Substitutions in a nanobody designed against RelE

The target was the bacterial addiction module toxin RelE: MTYRVLLKKNASKQFASLSEKDQKRVLASLNELRVHPYAGKKLHGDLQGLWSIRVWPYRIIYTVEKKIVTVTVVSIGDRKNIYKKLKSYCSKCG

The starting nanobody, numbered sequentially along its chain, was: QVQLQESGGGLVQAGGSLRLSCAASGQTSRIRIMGWFRQAPGKEREFVALIFRSSGNTYYADSVQGRFTISRDNAETTVYLQMNSLKPEDTAVYYCAALVQGSDDILSFELYWGQGTQVTVSS

Structure prediction before any mutation:
Amino acid sequence: MTYRVLLKKNASKQFASLSEKDQKRVLASLNELRVHPYAGKKLHGDLQGLWSIRVWPYRIIYTVEKKIVTVTVVSIGDRKNIYKKLKSYCSKCG
Amino acid sequence: QVQLQESGGGLVQAGGSLRLSCAASGQTSRIRIMGWFRQAPGKEREFVALIFRSSGNTYYADSVQGRFTISRDNAETTVYLQMNSLKPEDTAVYYCAALVQGSDDILSFELYWGQGTQVTVSS
Repeated sequence: MTYRVLLKKNASKQFASLSEKDQKRVLASLNELRVHPYAGKKLHGDLQGLWSIRVWPYRIIYTVEKKIVTVTVVSIGDRKNIYKKLKSYCSKCG
Repeated sequence: QVQLQESGGGLVQAGGSLRLSCAASGQTSRIRIMGWFRQAPGKEREFVALIFRSSGNTYYADSVQGRFTISRDNAETTVYLQMNSLKPEDTAVYYCAALVQGSDDILSFELYWGQGTQVTVSS
């Protein structure tokens, strides 16, 4: 079963801002999600329902909607930005 | 809204050459990037080559650098992969891929793939 892979507005903007070499590396990882949508790390807590894959130094955050056979990339960011956003989402983490 | 049709796969002896084609149809003016990936039996899928439409810049995996060349025909929205000095290690299913800008939002992208074409390099 092969999944559609699309990038939402925010993720598309983040992708377009990458160098061509980094865009290549991200595309290679997104192609993997086409066949293995659950290859990433499942996120928990306030981020439940999201998945993450690493394309150093970046993280790619995505959802999987099995009913419509679609992977949707919601964010692409460096490790610091994703860490900061995770802390922002997790009020009880302090 | 974009369809990718691959051709040119087959059986070839080591040291030989083969040329793959990928013809795009549909909303081809929105294609931003095209390229090739491959998957050998029992191995992970790997990047092979990409061409960026606006710049014309090309990028290759280390394993094929100097042997494979990606090119395009802008008039026909077709990309090619010329594979020279083929090795048994190049045996794989080759997939065409395209990153396409969405029709309603210039910042939305969708990634499209072909069904793949088999390349077999005999020793």

All structures and binding effects described here were computed, not measured.

The first mutant changed Y to N at position 59, in CDR2, and predicted affinity decreased sharply. The binder's Y59 had hydrogen bonded to target E20 and packed against E20, K21 and K24. With asparagine, no reliable complex was modelled. The shorter side chain probably could not reach the acid or cover the lysines as the ring had.

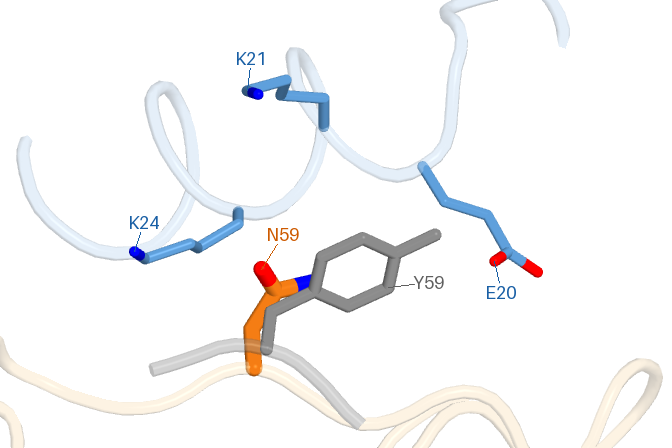
Y to N at position 59 near target E20, K21 and K24, with the old side chain in gray, the new one in orange and target residues in blue. In every panel, a dashed line is a polar contact in that particular model; the text counts only contacts that most of the models share.

Changing L to K at position 107, in CDR3, was predicted to be beneficial, and this mutant became the baseline. The leucine's backbone hydrogen bond to target S12 was lost, and the lysine made no stable contact, while the binder's framework R45 gained a backbone hydrogen bond to target N31. These contacts did not clearly explain the gain, although lysine tolerates exposure to water better than leucine.

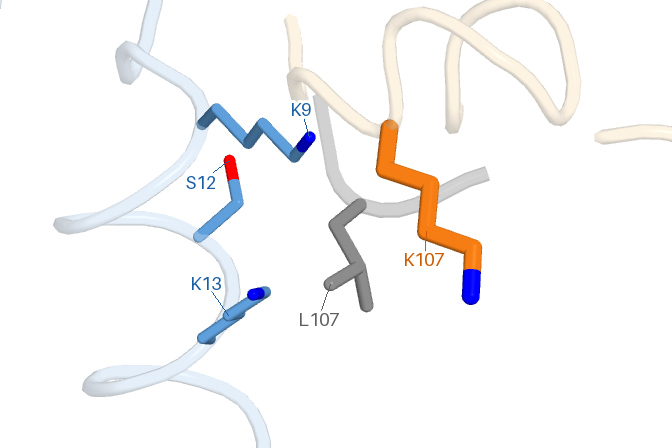
L to K at position 107, with target K9, S12 and K13.

With I to F at position 33, in CDR1, the nanobody was predicted to bind far worse. Isoleucine had packed against target F15 and L27, and the mutant could not be placed with confidence. Phenylalanine is also hydrophobic, so the likely problem was fitting a larger, rigid ring into the same space.

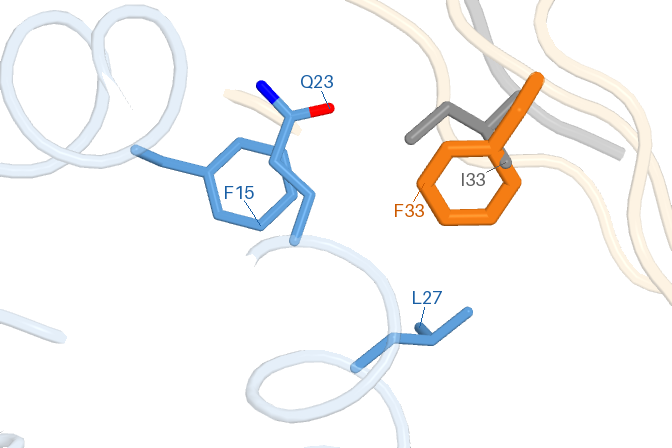
I to F at position 33, with target F15, Q23 and L27.

The next mutant combined L to I at position 50, F to E at 52, S to P at 55 and L to I at 111. It was predicted to be strongly deleterious and gave no dependable complex. In CDR2, L50 had packed on target K24, F52 on target E20 and Q23, and S55 had hydrogen bonded to E20. In CDR3, L111 had paired its backbone with target V5. An added acid beside E20 and the loss of the serine hydroxyl were plausible causes, but neither was isolated.

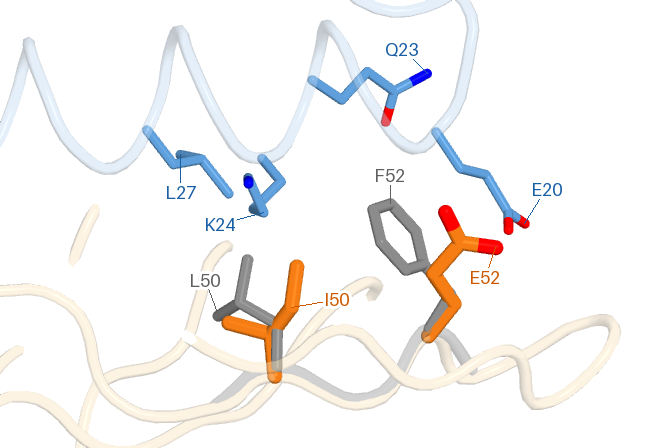
F to E at position 52 and L to I at 50, overlaid on the earlier design's pose, with target E20, Q23, K24 and L27.

Substituting I to Y at position 33, Y to P at 59, S to D at 108 and F to M at 109 greatly decreased predicted affinity and left the binding mode uncertain. The binder's S108 had only grazed the target, whereas F109 had packed on target L7, S12 and F15 and made backbone hydrogen bonds to L7 and S12. A ring at 33 and the loss of tyrosine at 59 both resembled earlier setbacks, so little could be inferred about 108 or 109.

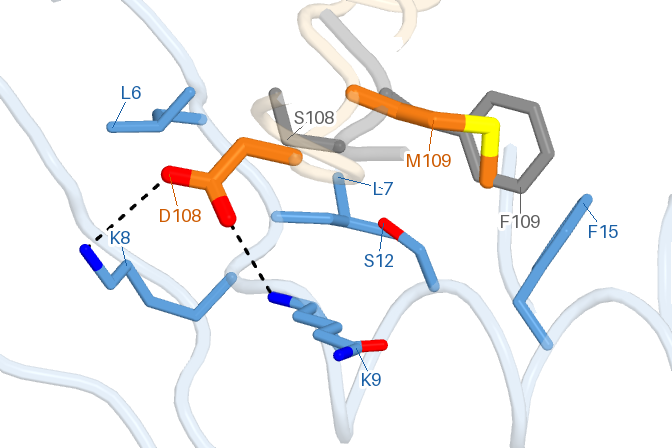
F to M at position 109 and S to D at 108, with target L7, K8, S12 and F15.

Another mutant carried Q to R at position 101, G to L at 102, K to P at 107 and S to E at 108, all in CDR3. Predicted affinity increased, and all four entered the baseline. The binder's E108 formed a salt bridge with target K8, and P107 packed on target K9 and restored the backbone hydrogen bond to S12. The new leucine brushed target L6, the arginine made no lasting contact, and the binder's F109 lost its packing on target F15. An acid suits this lysine-rich patch and proline may have steadied the loop, but the gain belonged to the set.

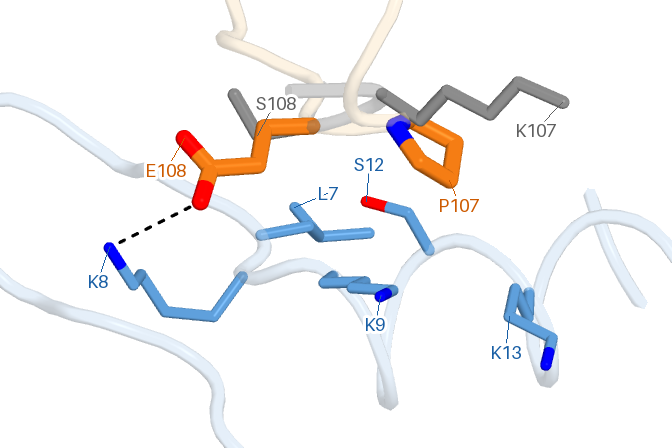
K to P at position 107 and S to E at 108, with target K8, K9, S12 and K13.

Combining F to M at position 52, P to M at 107, E to G at 108 and E to D at 110 was predicted to be highly deleterious, and no credible complex emerged. The substitutions removed the ring beside target E20 and Q23, the proline on target K9 and the acid paired with target K8. They also shortened the binder's E110, which had formed a salt bridge with target R4. Their separate effects could not be told apart.

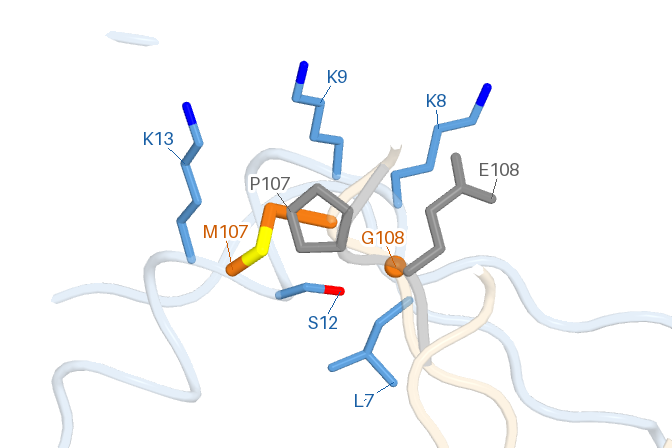
P to M at position 107 and E to G at 108, with target K8, K9 and S12.

A mutant with I to M at position 33, F to L at 52, S to I at 55 and L to P at 99 was predicted to bind much worse. Its position on the target was unresolved. The binder's I33 and L99 had both packed on target F15 and L27, while F52 and S55 had engaged target E20, so a hydrophobic patch and a polar one were altered together. Proline might also have distorted the base of CDR3.

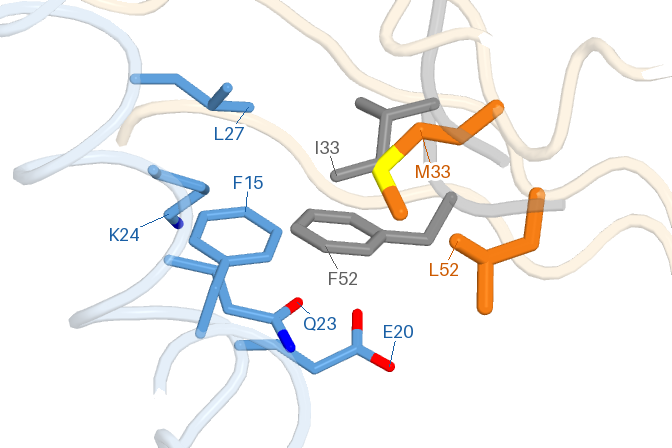
I to M at position 33 and F to L at 52, with target F15, E20, Q23 and L27.

After L to W at position 102, predicted affinity decreased steeply. Yet tryptophan packed on target L6, which leucine had only brushed, and the binder's E108 gained a hydrogen bond to the backbone of target K9. The contacts did not account for the loss, a reminder that more contact need not mean a better design.

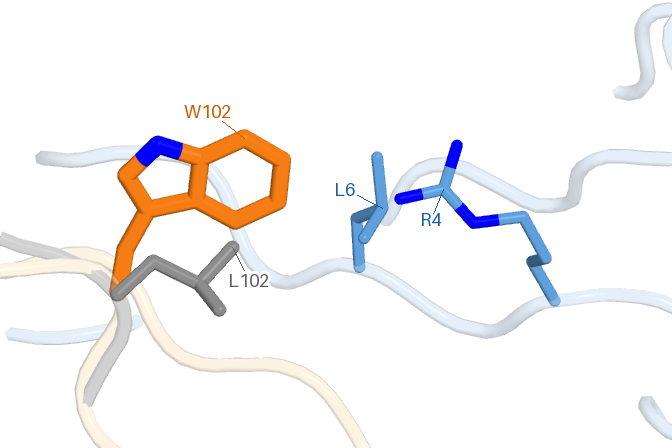
L to W at position 102, with target R4 and L6.

The substitution E to Q at position 110 was predicted to be deleterious. Glutamate had formed a salt bridge with target R4 and packed on target L6, whereas glutamine only skimmed R4, V5 and L6. The amide kept the size of the acid without its charge, and may have occupied the site while giving little in return.

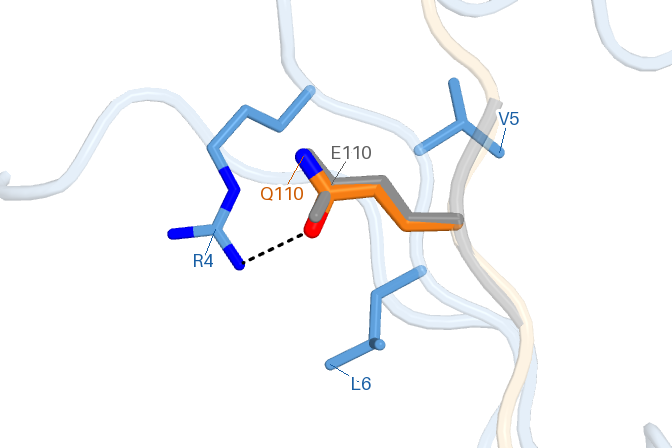
E to Q at position 110, with target R4, V5 and L6.

Changing F to M at position 109, this time alone, increased predicted affinity and gave a new baseline. Methionine kept the backbone hydrogen bonds and packing at target L7 and S12 and recovered the contact with target F15. The binder's Y59 also regained packing on target K24. A flexible, unbranched chain may have fitted here more easily than a ring. This substitution had earlier been part of a poor combination, which had concealed its value.

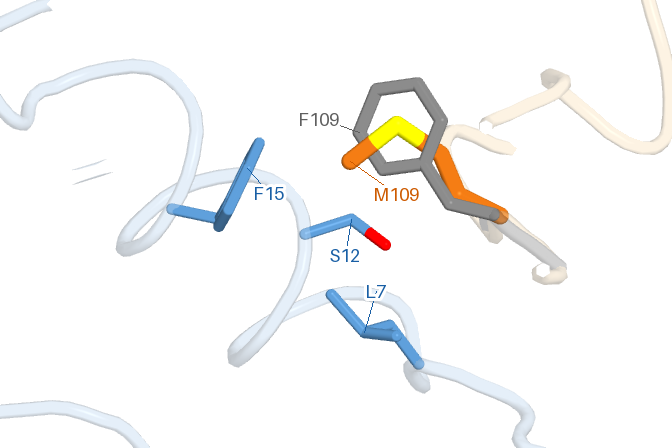
F to M at position 109, with target L7, S12 and F15.

The mutant with I to T at position 106, in CDR3, was predicted to be neutral and was not kept. Neither side chain made a lasting contact with the target, which probably explained the tolerance. The binder's Y59 lost its packing on target K24 without evident cost.

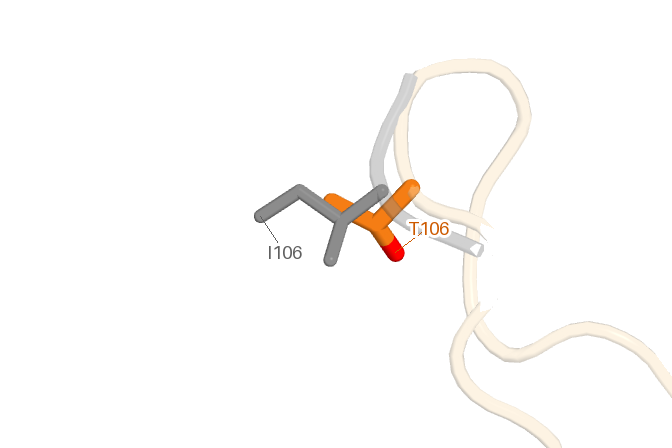
I to T at position 106, with no target residue close enough to be drawn.

For F to R at position 52, predicted affinity decreased greatly. Phenylalanine had lain against target E20 and Q23, and although arginine could in principle pair with E20, no trustworthy complex was obtained. A nearby opposite charge was apparently no replacement for the ring's packing.

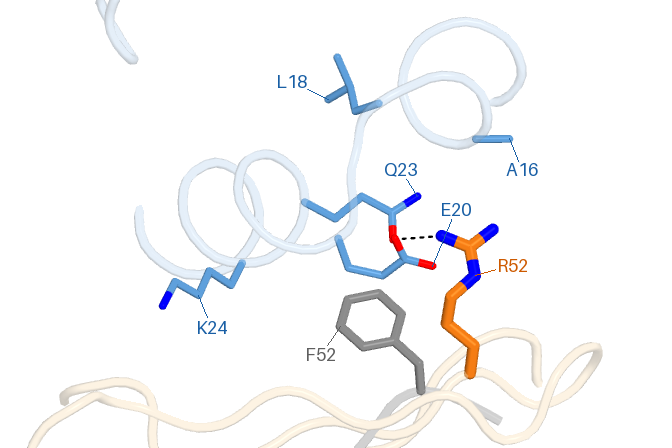
F to R at position 52, with target A16, E20, Q23 and K24.

With F to L at position 52, the nanobody was predicted to bind far worse, again without a well-defined complex. Leucine preserved hydrophobic character but offered no flat face to target E20 and Q23. Together with the arginine result, this suggested a need for the ring's size and shape. It might also have contributed to the losses in the combinations that placed E, M or L here.

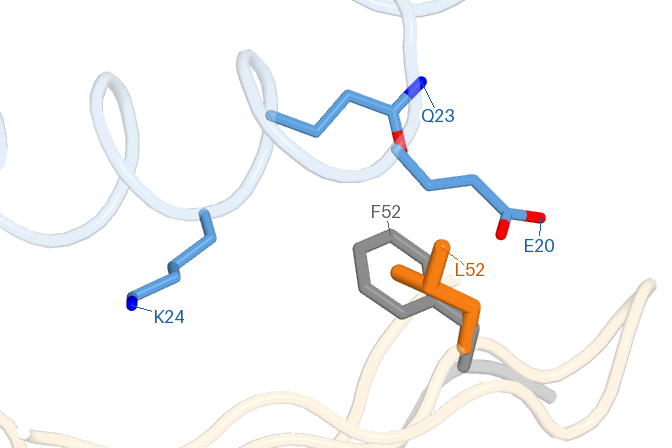
F to L at position 52, with target E20, Q23 and K24.

Substituting Y to R at position 59 decreased predicted affinity. Arginine packed on target K21 and K24 but lost tyrosine's hydrogen bond and packing with target E20, and the binder's L111 lost its packing on target V5. The long side chain may have preserved more of the interface than asparagine had, but it brought positive charge beside lysines. Neither replacement reproduced tyrosine's pairing of a ring with a hydroxyl.

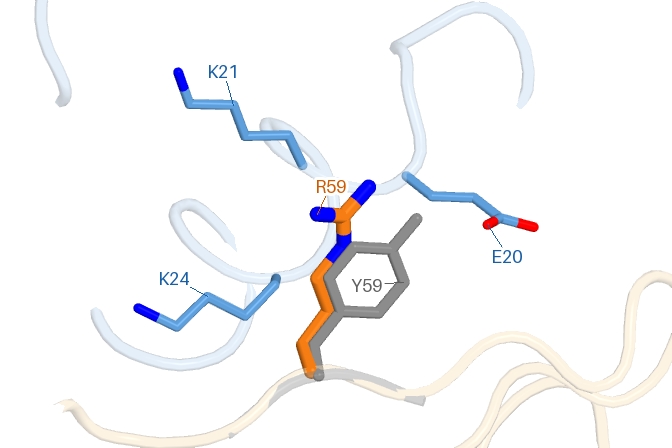
Y to R at position 59, with target E20, K21 and K24.

The combination of L to G at position 102, P to L at 107, E to V at 108 and M to F at 109 was predicted to be strongly deleterious. Glycine gave up the contact with target L6, leucine lost proline's packing on target K9, and valine could not form the salt bridge with target K8. Phenylalanine retained methionine's contacts, but the binder's L111 no longer packed on target V5 or L27. The loop seemed to sit less well overall, with no single substitution identifiable as the cause.

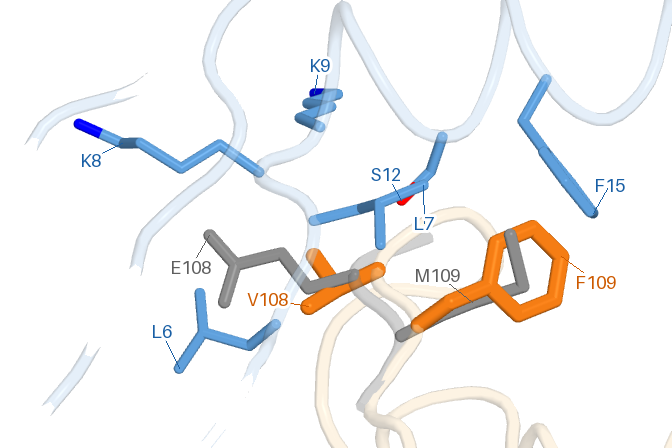
M to F at position 109 and E to V at 108, with target L7, K8, K9, S12 and F15.

With M to D at position 109, predicted affinity was essentially unchanged, and methionine stayed in the baseline. Aspartate lost the packing on target L7, S12 and F15, but kept the backbone pairing with L7 and hydrogen bonded to S12. A polar contact may have offset the lost packing, so hydrophobicity did not appear essential here.

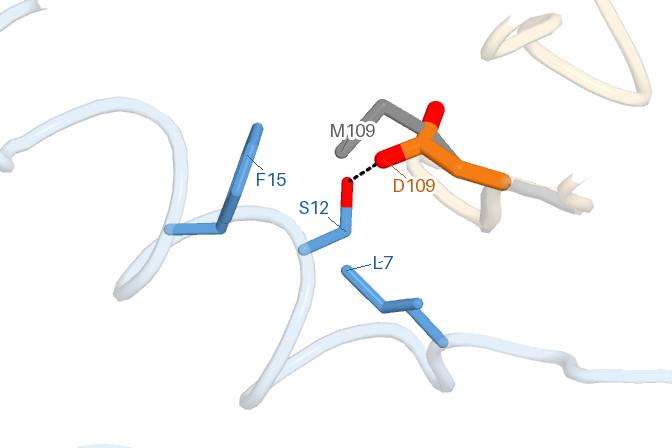
M to D at position 109, with target L7, S12 and F15.

Changing M to I at position 109 was predicted to be deleterious. Isoleucine made the same contacts with target L7, S12 and F15, but the binder's framework E44 lost a hydrogen bond to target H36, and its Y59 lost packing on target K24. The local contacts did not explain the result. Branching next to the backbone, absent in methionine and aspartate, may have shifted the fit.

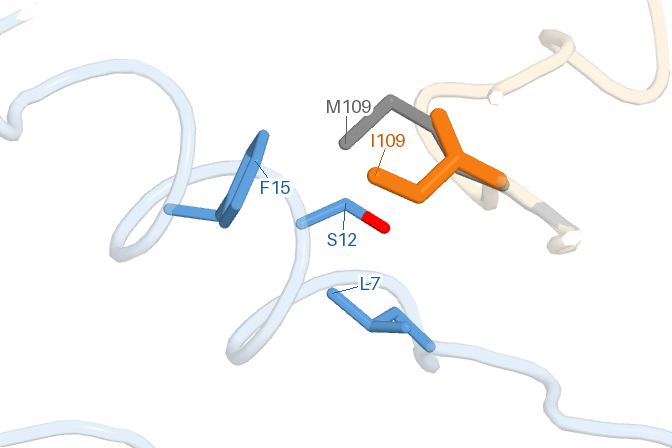
M to I at position 109, with target L7, S12 and F15.

The substitution E to G at position 110 was predicted to be neutral and was not adopted. Glycine lost the salt bridge with target R4 and made only slight contact with target V5 and L6. The bridge therefore seemed dispensable, and loss of charge alone could not explain the earlier glutamine result.

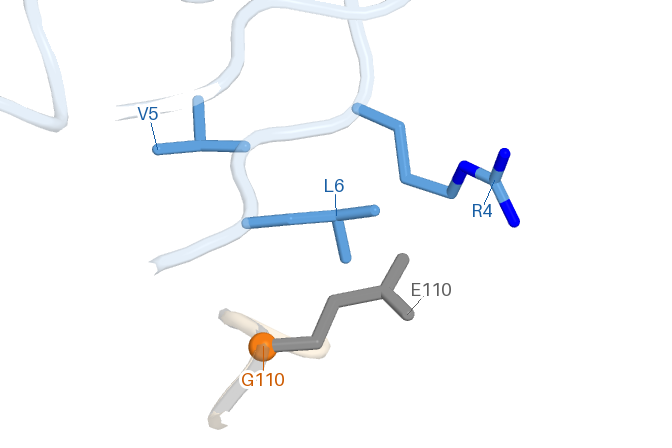
E to G at position 110, with target R4, V5 and L6.

The best design carried Q to R at position 101, G to L at 102, L to P at 107, S to E at 108 and F to M at 109, all in CDR3. It had a confidently modelled interface and was predicted to bind far better than the starting nanobody.

Its sequence was: QVQLQESGGGLVQAGGSLRLSCAASGQTSRIRIMGWFRQAPGKEREFVALIFRSSGNTYYADSVQGRFTISRDNAETTVYLQMNSLKPEDTAVYYCAALVRLSDDIPEMELYWGQGTQVTVSS

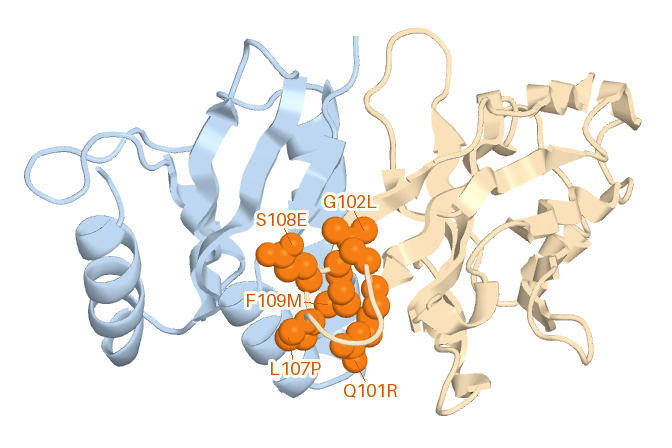
The final complex, with the target in pale blue, the binder in pale orange and side chains that differ from the start as orange spheres.

Overall, the predictions favored keeping the binder's aromatic F52 and Y59 against the target helix bearing E20, Q23 and K24, with S55 and N57 also hydrogen bonding to E20. They favored the aliphatic I33 on target F15 and L27, a patch shared with the binder's L99. Framework F37, F47 and W113 added packing around target K24, A28, N31 and R34, but were never varied.

In CDR3, the favored arrangement paired the backbones of binder residues 109 and 111 with target L7 and V5. It placed leucine at 102 against target L6, proline at 107 against target K9 and K13, and an acid at 108 beside target K8, although these were favored only as a group. Methionine or aspartate suited 109, glutamate or glycine suited 110, and 106 tolerated threonine. The predictions argued against replacing the rings at 52 or 59, and against a ring at 33, tryptophan at 102, isoleucine at 109 or glutamine at 110.